Mutating a nanobody against universal stress protein UP12

The target is universal stress protein UP12 from bacteria of the phylum Pseudomonadota, and the sequence used may be one domain of it. The site combines a short stretch of strand with neighboring loops and helices, forming a largely hydrophobic surface interspersed with polar residues.

Target sequence: MARKILLAVDINNEEANKAPLAAALDLAHDGGVLHVVSVLPDFGFAQVSQYFPEGYEHKMIDEFTHSLAAWVKSHVPEGVEAHPHVAHGTIYDEVVKAGDKLGVDVIVIGSHRHALRDYLVGPNAERVVRHSNRSVYVARS

Starting nanobody sequence: QVQLVESGGGLVQAEGSLRLSCLVSGDVYFGIFMGWYRQAPGKQREFVARIILFFPPQYADSVRGRFTISKDNSKKTLYLQMGSLQPEDTAVYYCRLDQGGGYWGQGTQVTVSS

Structure prediction before any mutation:
């Protein structure tokens, strides 16, 4: 069974990626394909260019792309077919779009524990569940 | 819901030092594009320092060499180490996270006596 799995990661938060990665690897066993997406949040590239030299936005995207590729190489076992993808925009929206574009079977995204008293699914995971027609695996830590 | 909480302000003598902290909570990516701004009485809010992932930190000319911005990803905390403080550094200091149109903290007062 060759499943296509979309894994959403935050390359700046190693702990947050552990449970989602483990779930994605389990789902991708037996020749499955792992698509790893990380979203560079929309922070108004036009506003940023006002403060920085020309080409700053492209350099940020290039560095983010290289960092994601390095993350995949260091975290995904060599026997697993894996493809890194960078998007920029609203996190949940770009994850849903990537799932649709790639035709994935399952979207794996981490949950966010806001408070120890509440085990709530975070806003990004909640919105992916609400807006995707695909199976969504919310990995809890 | 994203929350930025500044702390570490206070009254300090000229040539003194302070370290400001900004604790970030909520469902956001920490440490990509964040910074410090300040607003003195009767003036517009002005840029002080920022961290941009993969790039050297940036500083306003007025603080270059005296202030150091840093972060701790595990604590989701942004810092501003302020040295050689002068009376003209007196202001409310605000933390800003530049994700999704931007988030501001409520500010922390820094007062430098001559």
């Amino acid at each position: 069974m060759a499943r296509k799995i979309l894994l959403a990661v935050d390359i700046n938060n190693e702990e947050a990626n552990k449970a989602p990665l483990a779930a994605a690897l389990d789902l991708a066993h037996d020749g499955g394909v792992l698509h790893v997406v990380s979203v560079l949040p929309d922070f108004g590239f036009a506003q940023v260019s006002q403060y920085f030299p020309e080409g700053y936005e492209h350099k940020m995207i290039d560095e983010f792309t290289h960092s994601l590729a390095a993350w995949v190489k260091s975290h995904v076992p060599e026997g697993v077919e894996a493809h890194p993808h960078v998007a920029h925009g609203t996190i949940y929206d770009e994850v849903v779009k990537a799932g649709d574009k790639l035709g994935v079977d399952v979207i794996v995204i981490g949950s966010h524990r806001h408070a120890l008293r509440d085990y709530l699914v975070g806003p990004n995971a909640e919105r992916v569940v609400r807006h995707s027609n695909r199976s969504v695996y919310v990995a809890r830590s | 819901q994203v929350q930025l909480v500044e702390s570490g302000g206070g009254l300090v003598q000229a040539e003194g030092s302070l370290r400001l902290s900004c604790l970030v909570s909520g469902d956001v990516y920490f440490g990509i594009f964040m910074g410090w701004y300040r607003q003195a009485p009767g003036k517009q809010r002005e840029f002080v320092a920022r961290i941009i992932l993969f790039f050297p930190p940036q500083y306003a000319d007025s603080v270059r060499g005296r202030f150091t911005i840093s972060k701790d990803n595990s604590k989701k905390t942004l810092y501003l180490q302020m040295g050689s403080l002068q009376p003209e550094d007196t202001a409310v200091y605000y933390c800003r996270l530049d994700q999704g149109g931007g988030y501001w903290g409520q500010g922390t007062q820094v007062t430098v006596s001559s």

All structures and binding outcomes here are computed predictions, not laboratory measurements. Residues are numbered sequentially along each chain, not by an antibody scheme.

The nanobody begins with all three binding loops on the target. CDR1 lies against target residues including Pro41, Phe43 and Asn124, CDR2 covers the helical residues around Met60 and Phe64, and CDR3 meets Pro41 and Asp42. Each mutant is made from, and compared with, the best design so far, called the reference.

The first mutant changes CDR1 isoleucine 32 to phenylalanine and phenylalanine 33 to tyrosine. Ile32 touches the target's Leu40, Pro41 and Phe43, while Phe33 touches its Phe43, Val48 and Phe52. The pair is predicted to improve binding and is carried forward. Phe32 now reaches target Asn12, Leu40, Pro41 and Phe64, Tyr33 rests on target Phe43 and Met60, and the backbone of binder Phe30 gains a hydrogen bond to target Asn12. The larger residue at 32 may bridge strand and helix, but neither mutation can be credited alone.

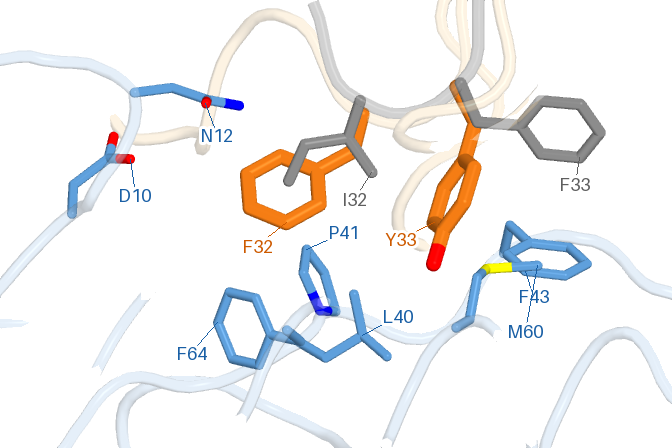
Isoleucine 32 to phenylalanine and phenylalanine 33 to tyrosine near target Pro41, Phe43, Met60 and Phe64, with old side chains gray, new ones orange and target residues blue. In every panel, a dashed line is a polar contact in that particular model; the text follows the consensus of the predictions, so the two can differ.

Next, CDR3 aspartate 98, whose backbone hydrogen bonds to that of target Gly44, changes to valine. Predicted affinity falls sharply, and no reliable bound arrangement emerges. Even a backbone contact can depend on the side chain, and branched, nonpolar valine may alter the loop's shape.

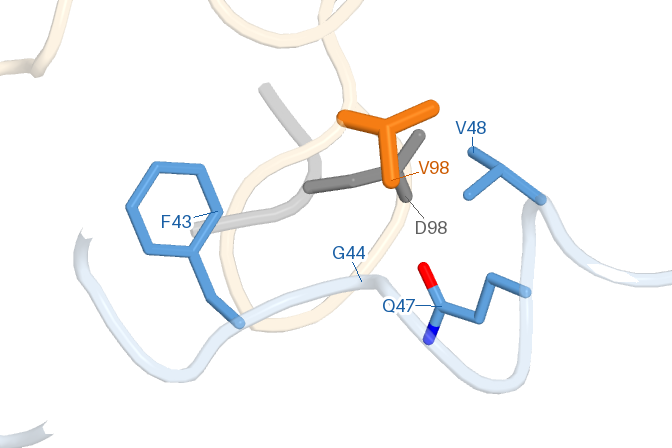
Aspartate 98 to valine, beside target Phe43, Gly44, Gln47 and Val48.

In CDR2, leucine 53 only grazes target Asn12 and Met60. Changing it to glutamine is expected to enhance affinity, and this mutant becomes the reference. Gln53 hydrogen bonds to target Asn12, suggesting that an amide suits this polar neighbor better than a loosely placed hydrocarbon.

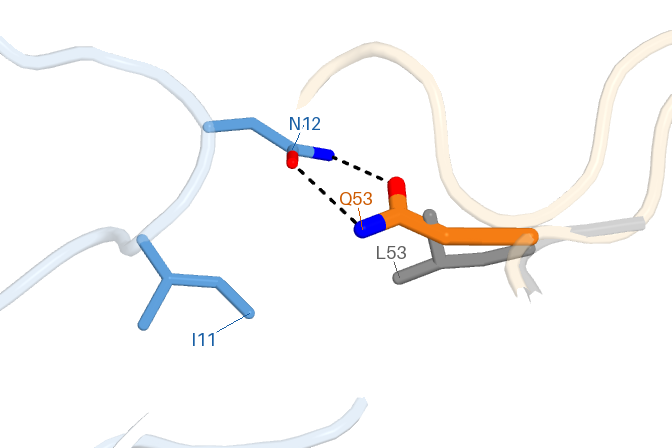
Leucine 53 to glutamine, beside target Ile11 and Asn12.

A double mutant takes binder glutamine 53 to phenylalanine and aspartate 98 to serine, at positions that hydrogen bond to target Asn12 and Gly44 respectively. It is predicted to impair binding severely, and the nanobody cannot be placed with confidence. Loss of the amide, disturbance of CDR3 or both could be responsible.

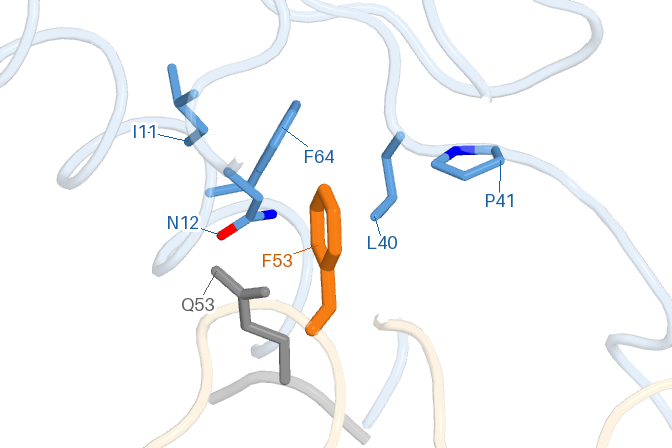
Glutamine 53 to phenylalanine, with target Asn12, Leu40, Pro41 and Phe64.

CDR2 phenylalanine 54, which lies against target Glu63, Phe64 and Ser67, now changes to tyrosine. Predicted affinity is essentially unchanged, so the reference stays. Tyr54 contacts target Met60, Glu63 and Phe64 and hydrogen bonds to Ser67, while binder Tyr29 gains a hydrogen bond to the backbone of target Val9. Such bonds may only repay the cost of taking polar groups out of water.

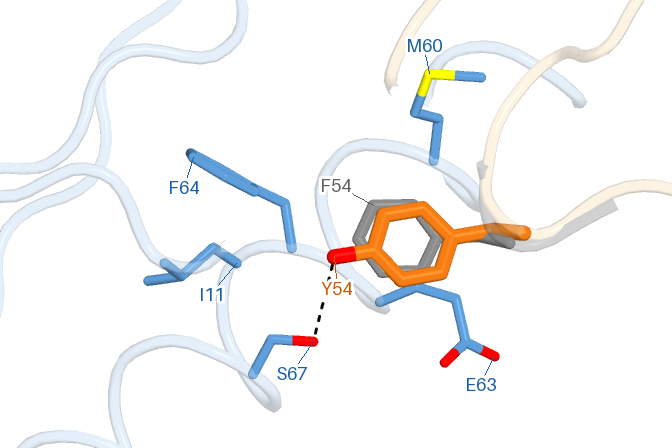
Phenylalanine 54 to tyrosine, against target Met60, Glu63, Phe64 and Ser67.

The following mutant combines phenylalanine 54 to tyrosine with tyrosine 29 to leucine. Tyr29, in CDR1, touches target Asp10, Pro41 and Ile91. Predicted affinity rises, and both mutations enter the reference. Leu29 keeps the same partners and Tyr54 again bonds to target Ser67. Binder Tyr33 gains contact with target Pro41, while binder Arg50 leaves target Tyr51. Since Tyr54 alone is neutral, the gain seems to require Leu29, whose smaller aliphatic side chain may fit better between the proline and isoleucine.

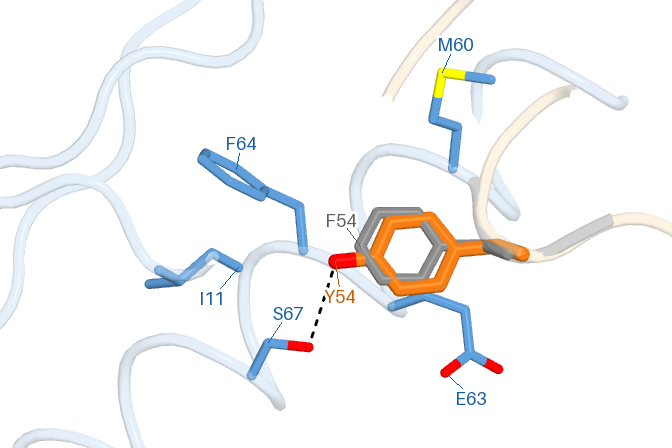
Phenylalanine 54 to tyrosine in the double mutant, with target Met60, Glu63, Phe64 and Ser67.

Binder glutamine 53, the hydrogen-bonding partner of target Asn12, then returns to leucine. This is expected to reduce affinity greatly, and no convincing complex forms in the model. The result supports a role for the amide, although one lost bond does not explain why earlier designs accommodate Leu53 and this one does not.

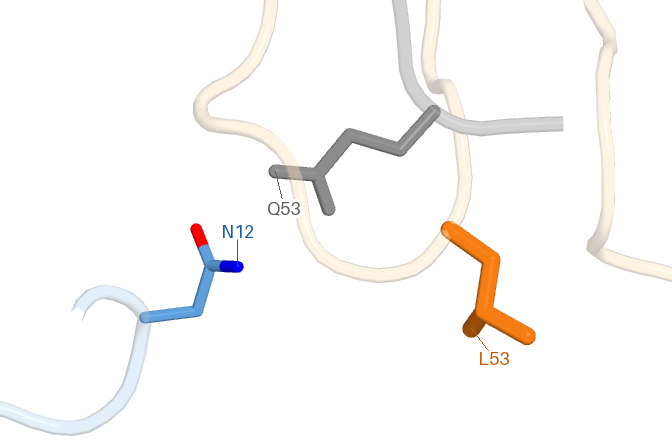
Glutamine 53 to leucine, beside target Asn12.

Another mutant changes CDR2 isoleucine 52 to threonine and CDR3 glycine 100 to methionine. Ile52 touches target Phe52, and Gly100 shares a backbone hydrogen bond with target Gly44. Predicted affinity falls steeply, leaving no dependable structure to inspect. Threonine offers less hydrophobic surface and methionine may crowd a close backbone approach, but their effects cannot be separated.

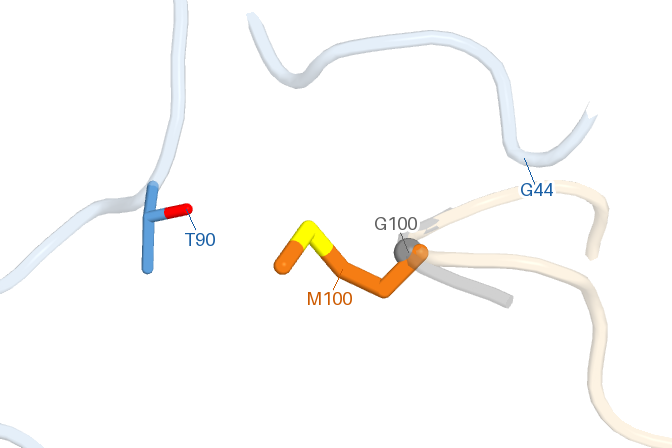
Glycine 100 to methionine, overlaid on the reference complex near target Gly44 and Thr90.

CDR3 glycine 101 has no persistent contact with the target. Changing it to aspartate leaves predicted binding about level, and the mutation is not kept. Asp101 finds no stable partner either, which may explain the tolerance, though binder Asp27 loses its backbone hydrogen bond to target Asn124.

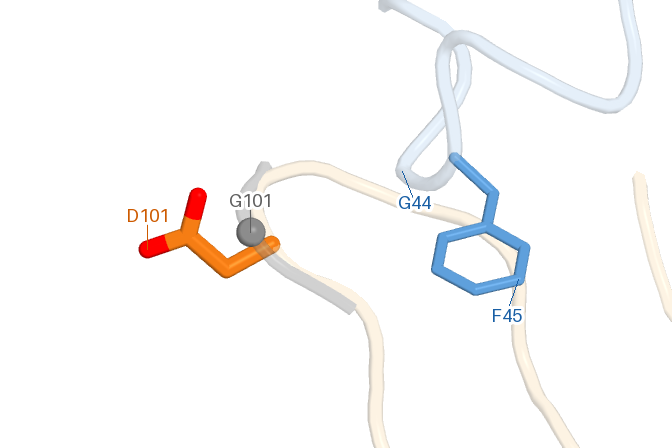
Glycine 101 to aspartate, near target Gly44 and Phe45.

Two binder glycines change together next, glycine 31 to leucine and glycine 101 to asparagine. Gly31 brushes target Asn12, while Gly101 has no regular partner. The pair is predicted to impair binding heavily, with no well-defined complex. Because position 101 accepts the similarly sized aspartate, suspicion falls on Leu31, which may crowd or distort CDR1.

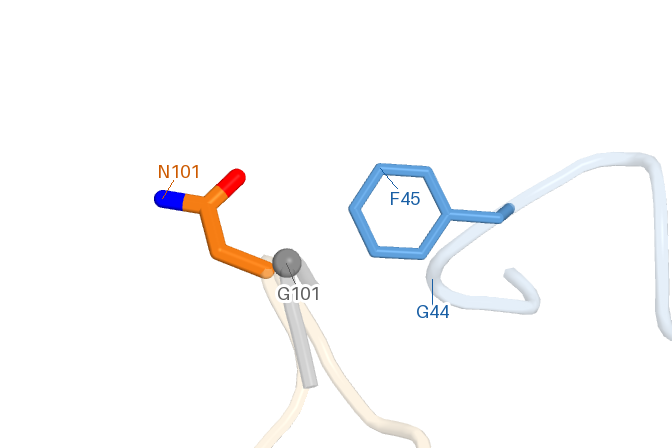
Glycine 101 to asparagine, overlaid on the reference complex near target Gly44 and Phe45.

The next mutant restores two starting residues, taking phenylalanine 32 to isoleucine and tyrosine 54 to phenylalanine. Phe32 touches target Asn12, Leu40, Pro41 and Phe64, and Tyr54 lies on the target helix, bonded to Ser67. A large fall in predicted affinity follows. Ile32 retains only target Leu40, while Phe54 stays on the helix without the hydrogen bond. Lost packing at 32 is the likelier cause, since the exchange at 54 alone makes little difference in an earlier reference.

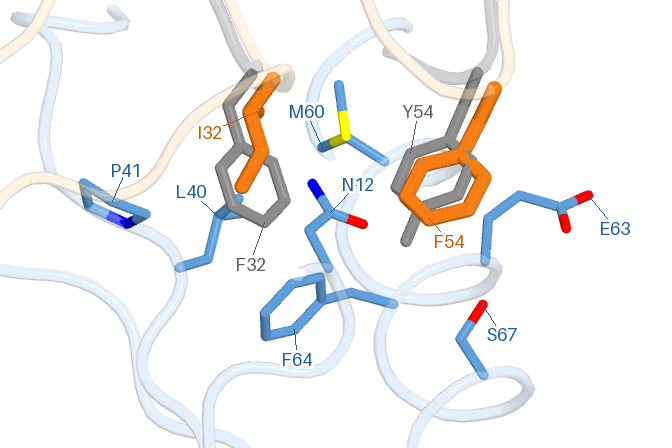
Phenylalanine 32 to isoleucine and tyrosine 54 to phenylalanine, with target Leu40, Pro41, Phe64 and Ser67.

Binder isoleucine 52 to tyrosine is then paired with glutamine 99 to leucine. The original residues touch target Phe52 and Pro41 respectively. Together the mutations are expected to reduce affinity drastically, and the nanobody's placement becomes uncertain. Tyrosine may be too bulky, or CDR3 may need its polar glutamine.

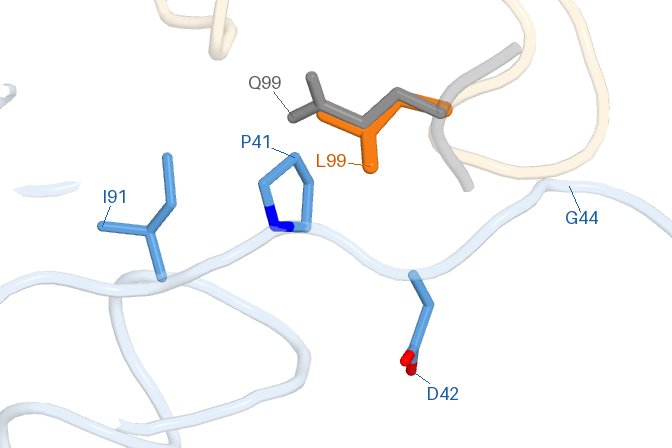
Glutamine 99 to leucine, overlaid on the reference complex near target Pro41, Asp42, Gly44 and Ile91.

CDR1 leucine 29, nestled against target Asp10, Pro41 and Ile91, changes to arginine. Predicted affinity falls far below that of the reference, and no trustworthy bound model results. Although the target aspartate offers an opposite charge, a long, charged side chain probably fits poorly among the nonpolar neighbors.

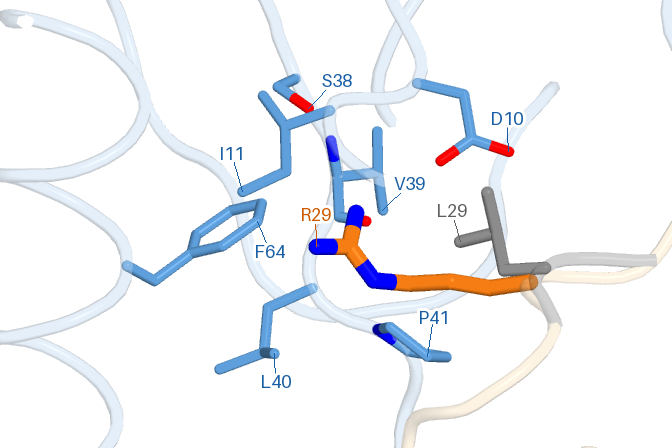
Leucine 29 to arginine, overlaid on the reference complex near target Asp10, Val39 and Pro41.

A further mutant joins phenylalanine 30 to tyrosine with glycine 101 to aspartate. Binder Phe30 bonds to target Asn12 through its backbone, and Gly101 makes no lasting contact. The combination is predicted to impair binding. Tyr30 keeps the bond, and binder Asp98 gains a backbone hydrogen bond with target Gly44, so the contacts do not explain the loss. The neutrality of Asp101 alone points toward Tyr30.

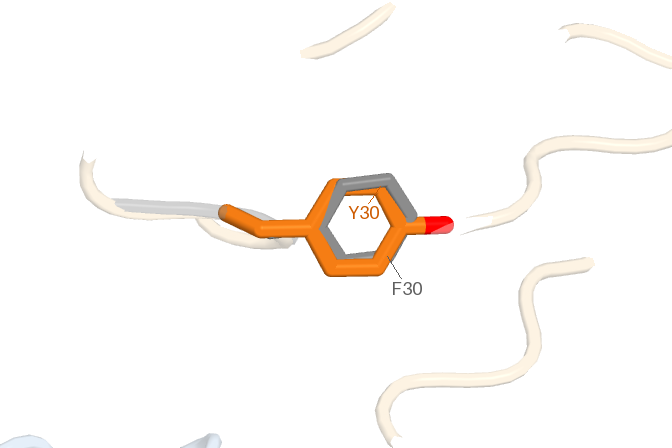
Phenylalanine 30 to tyrosine, with no target residue near enough to be drawn.

Phenylalanine 30 to tyrosine also appears with leucine 29 to lysine. In the reference, Leu29 touches target Asp10, Pro41 and Ile91, and the Phe30 backbone bonds to target Asn12. This mutant is expected to reduce affinity sharply and yields no credible complex. Lysine plausibly shares arginine's difficulty at 29, although Tyr30 may contribute.

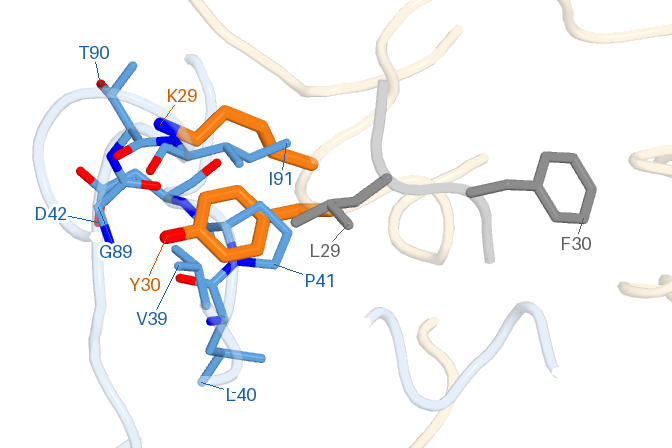
Leucine 29 to lysine and phenylalanine 30 to tyrosine, overlaid on the reference complex near target Val39, Pro41 and Ile91.

The best design overall is therefore the reference carrying Leu29, Phe32, Tyr33, Gln53 and Tyr54. Its predicted binding is far better than that of the starting nanobody, and its interface is modelled with moderate confidence.

Final nanobody sequence: QVQLVESGGGLVQAEGSLRLSCLVSGDVLFGFYMGWYRQAPGKQREFVARIIQYFPPQYADSVRGRFTISKDNSKKTLYLQMGSLQPEDTAVYYCRLDQGGGYWGQGTQVTVSS

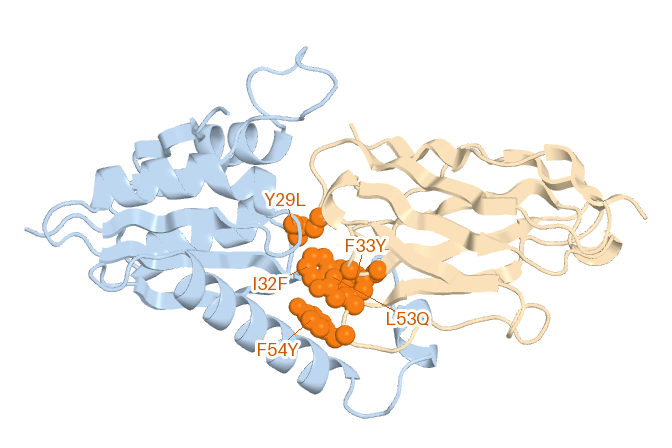
The whole final complex, with the target pale blue, the nanobody pale orange and side chains that differ from the start as orange spheres.

Against UP12, the predictions favor hydrophobic packing around target Pro41, supplied by leucine at binder position 29 and aromatic rings at 32 and 33. They favor an amide at binder position 53, facing target Asn12. Aromatic residues at 54 and 55 cover the target helix around Met60, with no clear preference between tyrosine and phenylalanine at 54 alone. Binder Asp27 hydrogen bonds to target Asn124, though alternatives there are untested.

The predictions disfavor positive charge at binder position 29, hydrophobic replacements for Gln53 and valine at 98. More tentatively, since the evidence comes from paired mutations, they favor keeping the binder's Phe30, Ile52 and Gln99 and avoiding bulk at Gly31 and Gly100.